Q: The target is an HTH marR-type domain-containing protein from Actinomycetes.

Target sequence: MTSSASDGPSRRHWTFLTNHTHVLLCLTEGTESTVRELARRVDITERAVQMILADLVEEGYVTKTRVGRRNTYTVNPEGRLRHPLESHHTVGDLLAALR

Starting nanobody, numbered sequentially: QVQLQESGGGLVQPGSSLRLSCAASGFSFDYLHMHWVRQAPGKGPEWVSIIGPGSDFINYATSVKGRFSISRDNPSKTLYLQMNSLRPEDSAVYYCARIKLRLKEVDVNDLSLIYRGQGTQVTVSS

The two are predicted to dock like this:
Amino acid sequence: MTSSASDGPSRRHWTFLTNHTHVLLCLTEGTESTVRELARRVDITERAVQMILADLVEEGYVTKTRVGRRNTYTVNPEGRLRHPLESHHTVGDLLAALR
Amino acid sequence: QVQLQESGGGLVQPGSSLRLSCAASGFSFDYLHMHWVRQAPGKGPEWVSIIGPGSDFINYATSVKGRFSISRDNPSKTLYLQMNSLRPEDSAVYYCARIKLRLKEVDVNDLSLIYRGQGTQVTVSS
Repeated sequence: MTSSASDGPSRRHWTFLTNHTHVLLCLTEGTESTVRELARRVDITERAVQMILADLVEEGYVTKTRVGRRNTYTVNPEGRLRHPLESHHTVGDLLAALR
Repeated sequence: QVQLQESGGGLVQPGSSLRLSCAASGFSFDYLHMHWVRQAPGKGPEWVSIIGPGSDFINYATSVKGRFSISRDNPSKTLYLQMNSLRPEDSAVYYCARIKLRLKEVDVNDLSLIYRGQGTQVTVSS
């Protein structure tokens, strides 16, 4: 067994919210929607961003929007939160609390 | 329910300015990208401009860049388009728009995939 492949990762500490929420915040704050820029802002890998965006698009929380020659991601603020403890609130409610 | 109402169009001479307004209601305006789309007679829809919820993501079609300025006022739920140095080719019905949500992908040039108002006519002729 050689040294761990995790040398130099982002800090391994917990946060109150998942990276799905962090991606949603970036998308509503006018951040460039490229996978590379989102990964930089959220401090995760591009693959992790791609998986998060796929989750959000599949479940109707985000729509990929073609605008001329560019793409962006539009958040659906009326989507209900997924966990039963939270499901009486929307993404809009969540994001308002974090602004 | 989503409601969008455009106003401010008119008949003007080349080189003139107009300011379009759009009153929005029935949805979470503050969190959504908003768009202007225009359609000239006999032509397909043409995306004009986008503004993000925080007004810090703004872009324009190349045909209007430098002449048009998009803005929004979230407290009043109002979207604006300042149009300067108008040209005859800017003549069109202008629509305030947002995308339909819960879709995997939307092209804003597809009018069936957006919510829009009745539009406001801009006519530029000498």

A: All structures and outcomes here are computed, and none is confirmed by experiment.

Q: The first trial is L101V/R102V, in CDR3. Binder Leu101 rests against target Asn76, while Arg102 grazes the surface around it. What happens?

A: Computed binding drops sharply, so the starting sequence remains the working design. The variant cannot be placed reliably on the target, leaving no contacts to explain the drop.

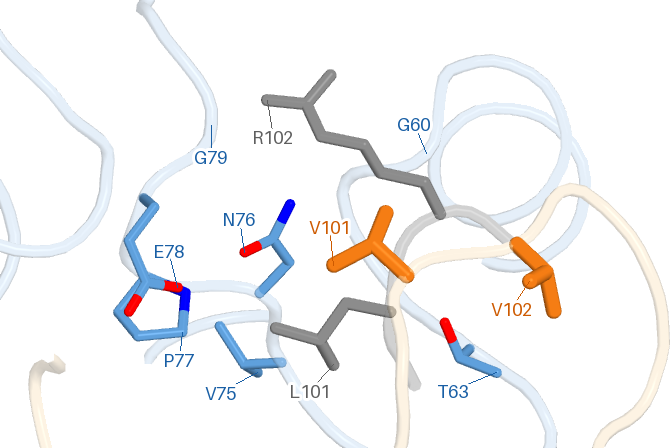
L101V/R102V near target Thr63 and Asn76, with old side chains gray, new ones orange and target residues blue. In every panel, a dashed line is a polar contact in that particular model; the text goes by what most predictions agree on, which may be fewer bonds.

Q: What about K100N/L101T/R102N, which also replaces the binder's Lys100, in faint contact with target Thr63?

A: The calculation favors it, and it becomes the working design. Binder Thr101 hydrogen-bonds to target Asn76 and, through its own backbone, to target Thr63; both new asparagines stay peripheral. The added bonds may help, though no edit is isolated.

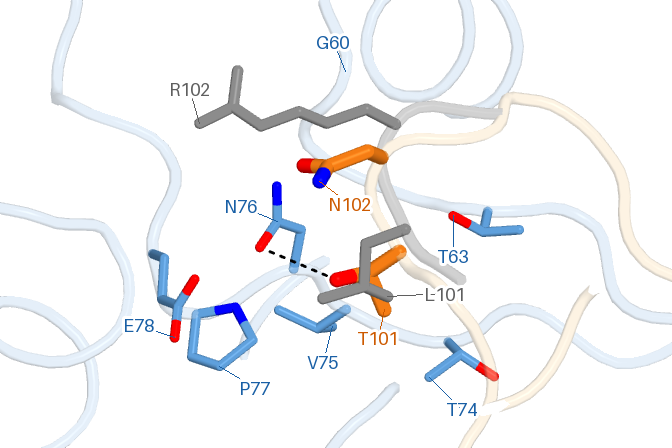
L101T/R102N beside target Thr63 and Asn76.

Q: Next is S28I/F57M/T101S, spanning all three CDRs. The old residues contact target Pro77, Thr31 and the Thr63/Asn76 pair, respectively.

A: Computed binding is essentially unchanged, and the edits are not kept. Binder Ile28 meets target Glu78, binder Met57 meets target Gly30, and Ser101 lacks the threonine's hydrogen bonds. Those bonds may be dispensable, or their loss offset.

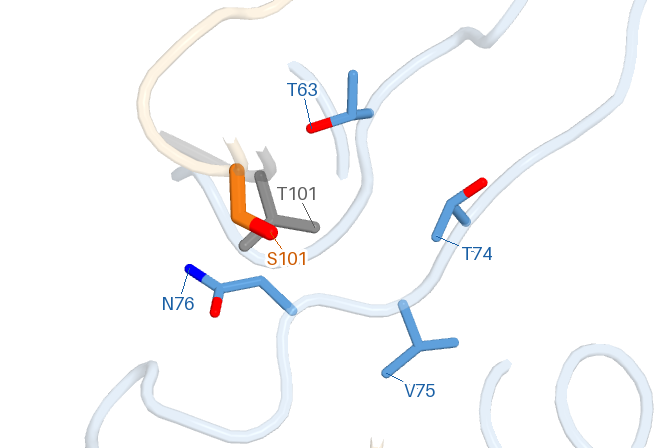
T101S with target Thr63 and Asn76.

Q: And F57Y alone, where the CDR2 phenylalanine lies against target Thr31?

A: This is expected to be a stronger binder and is carried forward. The tyrosine only skims target Gly30, Thr31, Glu32 and Arg70, so its contacts don't explain the gain.

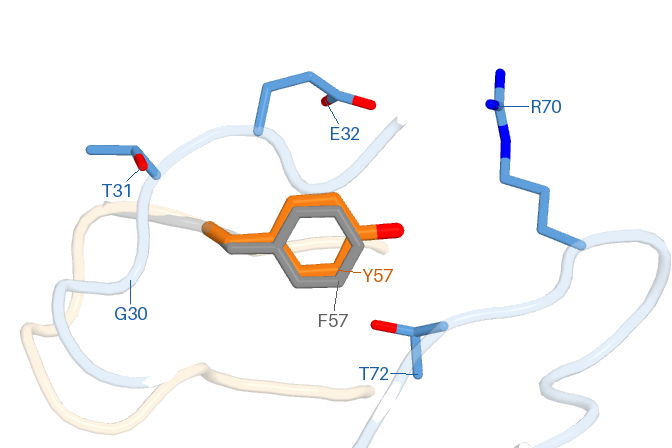
F57Y near target Thr31, Glu32 and Arg70.

Q: How does F27R/I99Q/T101Y fare? Binder Phe27 brushes target Glu78, binder Ile99 sits on target Thr63, Thr65 and Thr74, and binder Thr101 bonds to target Thr63 and Asn76.

A: It is strongly disfavored by the calculation and dropped. The glutamine hydrogen-bonds to target Thr65 and Thr74, and the tyrosine to the backbone of target Val75, while the arginine finds no lasting partner. The new bonds may not repay the cost of burying larger polar groups.

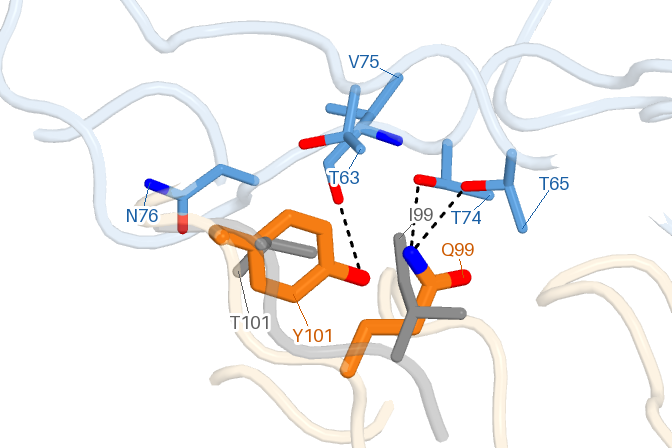
I99Q/T101Y against target Thr65, Thr74 and Val75.

Q: In G54Y/V108D, the CDR2 glycine lightly touches target Thr28. The CDR3 valine pairs backbones with target Arg66 and leans on target Val67. The result?

A: The pair is predicted to be very harmful and is set aside. No dependable pose emerges. A charge beside hydrophobic target Val67 could be costly, as could a bulky ring replacing glycine.

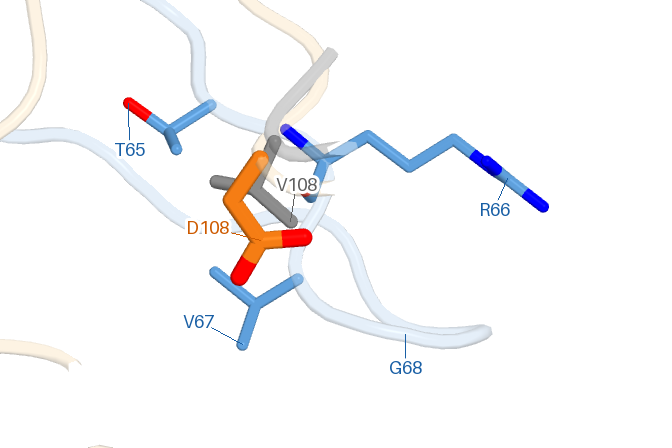
V108D by target Arg66 and Val67.

Q: What of L32I/D56G? Leu32 in CDR1 contacts target Pro77, and Asp56 in CDR2 contacts target Gly30 and Thr31.

A: Computed binding goes up, and both edits stay. The isoleucine reaches target Thr74, the new glycine makes little contact, and binder Gly54 gains a backbone-to-backbone hydrogen bond with target Thr28. Removing the aspartate perhaps lets CDR2 settle better, but either edit could be responsible.

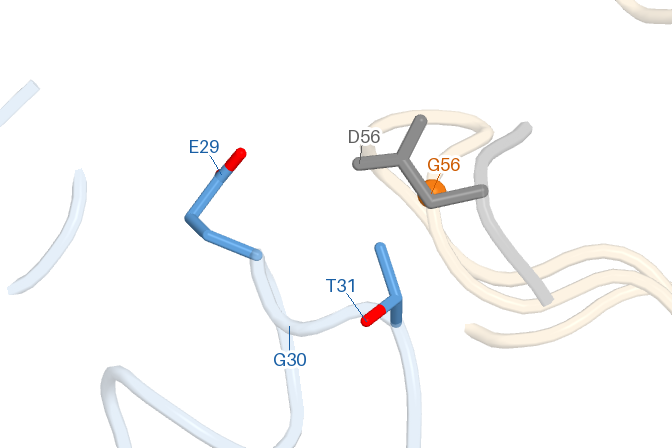
D56G beside target Gly30 and Thr31.

Q: G52N changes a CDR2 glycine with no consistent target contact. Does that matter?

A: It is predicted to be helpful and joins the working design. The asparagine hydrogen-bonds to the backbones of target Leu27, Thr28 and Gly30. Its amide probably suits the backbone groups exposed where this helix gives way to a loop.

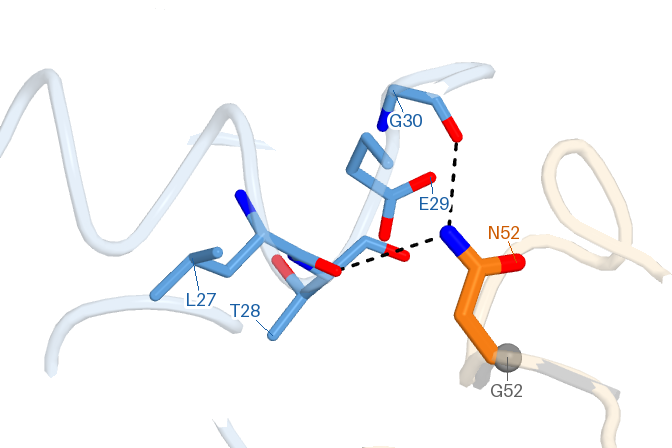
G52N with target Leu27, Thr28 and Gly30.

Q: Then I32E/V106R. The isoleucine now touches target Thr74 and Pro77; the CDR3 valine lies on target Thr63 and pairs backbones with target Lys64 and Arg66.

A: A much weaker binder is expected, so neither edit is kept. The pose is uncertain, but both edits put charge into packed positions, which may disrupt the fit.

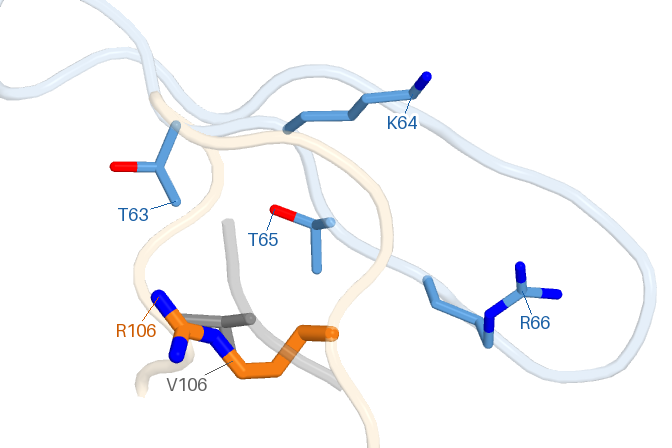
V106R laid onto the earlier design's pose, beside target Thr63, Lys64 and Arg66.

Q: What does I99P/T101L do? The isoleucine still covers target Thr63, Thr65 and Thr74, and the threonine bonds to target Thr63 and Asn76.

A: The calculation favors the pair, which is adopted. Both new residues rest on target Thr74, and the restored leucine also meets target Asn76, without the threonine's hydrogen bonds. Proline may stiffen CDR3 in a shape that suits leucine packing.

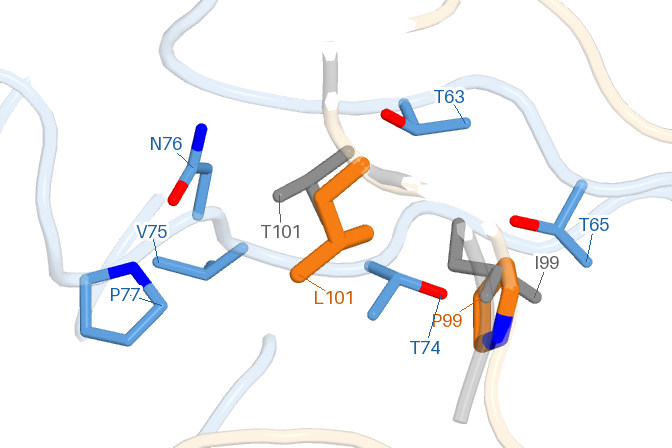
I99P/T101L near target Thr63, Thr74 and Asn76.

Q: In CDR1, Tyr31 spans target Pro77, Leu95, Ala96 and Arg99, and the binder's His33 sits on target Thr74. What about Y31L/H33I?

A: Computed binding goes down, and the working design stands. The isoleucine retains target Thr74, while the leucine gains target Thr28 but loses Leu95 and Ala96. The ring's reach to that helix may matter, though the histidine edit could also contribute.

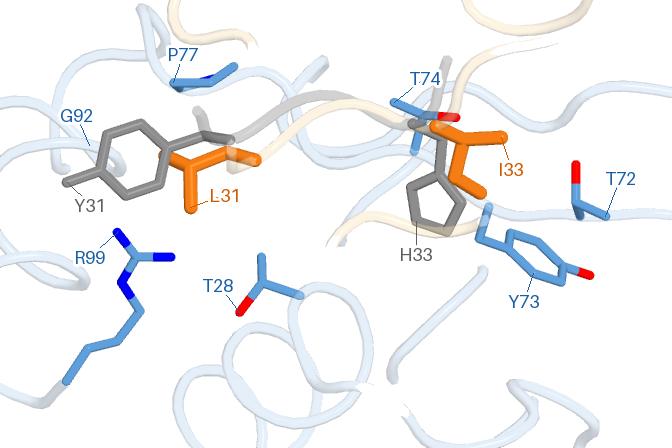
Y31L/H33I with target Thr74, Pro77 and Arg99.

Q: And H33M alone, replacing that histidine on target Thr74?

A: It is predicted to be harmful and is left out. Methionine touches target Thr72 as well as Thr74, so extra contact is not enough. A compact polar ring may fit this threonine-rich strand better.

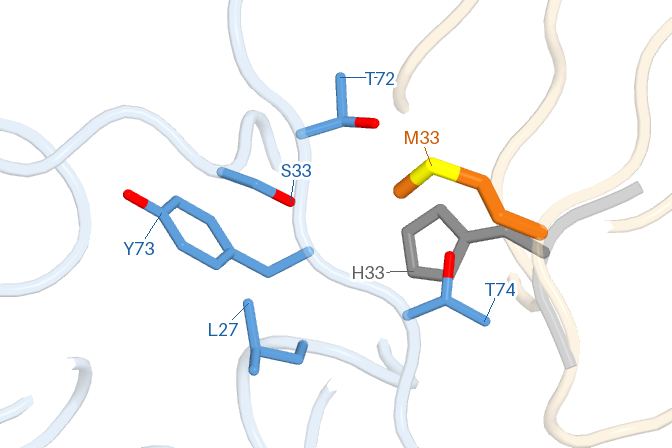
H33M beside target Thr72 and Thr74.

Q: Binder Tyr57 now lies against target Thr31 and Ser33. What follows from Y57S?

A: Computed binding falls steeply, so tyrosine stays. Serine only grazes the target loop. Binder Asn52 trades its bonds to target Leu27 and Gly30 for one to Glu29, and binder Gly54 loses its bond to target Thr28. The ring may therefore help position CDR2.

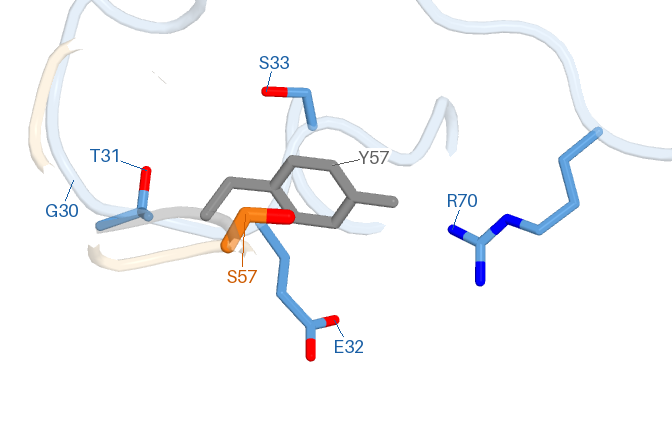
Y57S near target Gly30, Thr31 and Ser33.

Q: How about H33M/D107W? The histidine contacts target Thr74, and the CDR3 aspartate contacts target Arg66.

A: The calculation heavily disfavors it, and it is discarded. Methionine meets target Thr72, tryptophan lies on target Arg66, and binder Tyr57 loses its packing. Since H33M alone costs less, D107W probably adds harm, perhaps by removing a negative charge beside the arginine.

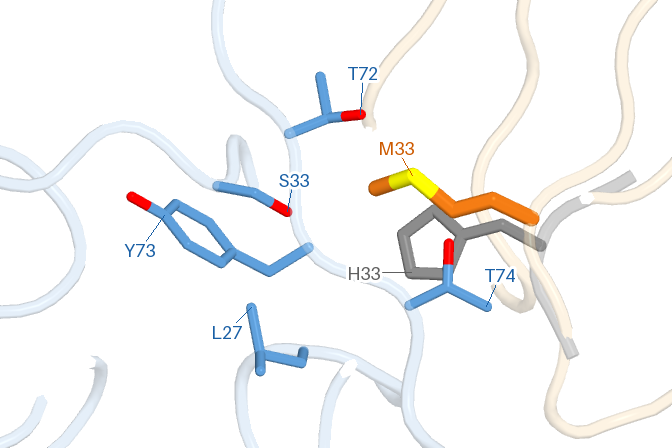
H33M with target Thr72, Tyr73 and Thr74.

Q: D30Q/H33S changes a CDR1 aspartate that just reaches target Arg99, plus the histidine on target Thr74. What is predicted?

A: A weaker binder is expected, and the working design is unchanged. Glutamine has no stable contact, and serine scarcely reaches target Tyr73 and Thr74. It is plausibly too small to replace the ring.

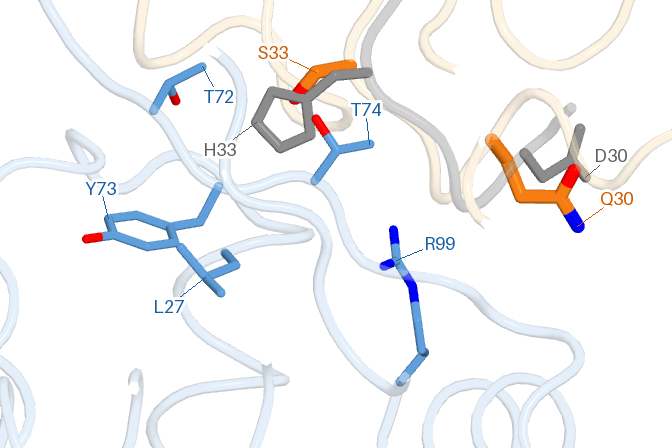
D30Q/H33S near target Thr74 and Arg99.

Q: And S28L/H33D/I114F? The serine touches target Pro77, the histidine touches target Thr74, and the CDR3 isoleucine has no regular target partner.

A: Together they are predicted to be harmful and are not retained. Leucine keeps target Pro77, aspartate hydrogen-bonds to target Thr74, and phenylalanine brushes target Thr65. Binder Asn52 loses its bonds to target Leu27 and Gly30, which may outweigh the new bond.

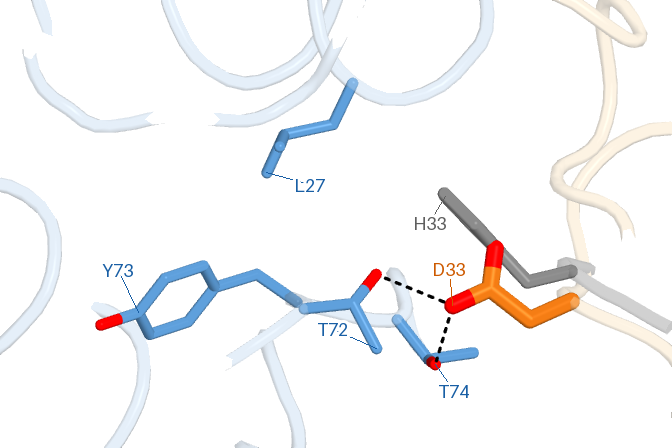
H33D beside target Thr72 and Thr74.

Q: Which design ranks highest overall?

A: The working design reached with I99P/T101L, which is expected to be a far stronger binder than the start. It differs from the start by L32I/G52N/D56G/F57Y/I99P/K100N/R102N, and its interface is predicted with confidence.

Its sequence: QVQLQESGGGLVQPGSSLRLSCAASGFSFDYIHMHWVRQAPGKGPEWVSIINPGSGYINYATSVKGRFSISRDNPSKTLYLQMNSLRPEDSAVYYCARPNLNLKEVDVNDLSLIYRGQGTQVTVSS

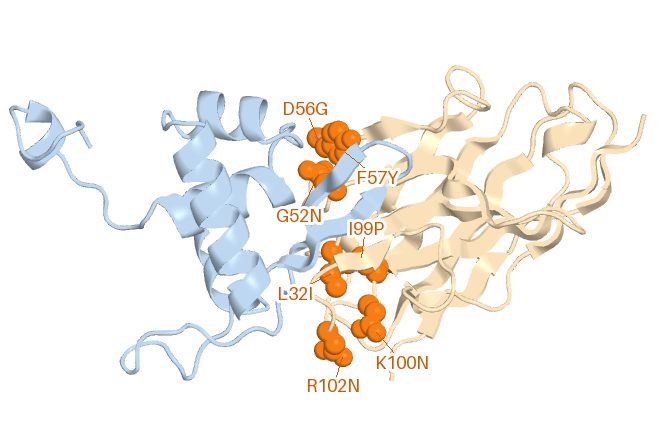
The final complex, with the target pale blue, the binder pale orange and side chains that differ from the start as orange spheres.

Q: So what does this target want from a binder?

A: The predictions favor a CDR3 whose Lys104, Val106 and Val108 pair backbones with the target strand at Lys64 and Arg66. The valines cover target Thr63 and Val67, binder Lys104 forms a salt bridge with target Glu58, and binder Asp107 sits by target Arg66. Binder Pro99, Leu101 and His33 gather on target Thr74, and every variant replacing that histidine ranks lower.

In CDR2, they favor an amide at 52 to bond with the target's helix end, an aromatic tyrosine at 57, and glycines at 54 and 56. In CDR1, Tyr31 and Ile32 supply packing on target Pro77.

They argue against shrinking binder position 57 to serine. Less certainly, since these edits come in combinations, they also disfavor charge at binder positions 32, 106 and 108, and bulky rings at 54, 101 and 107.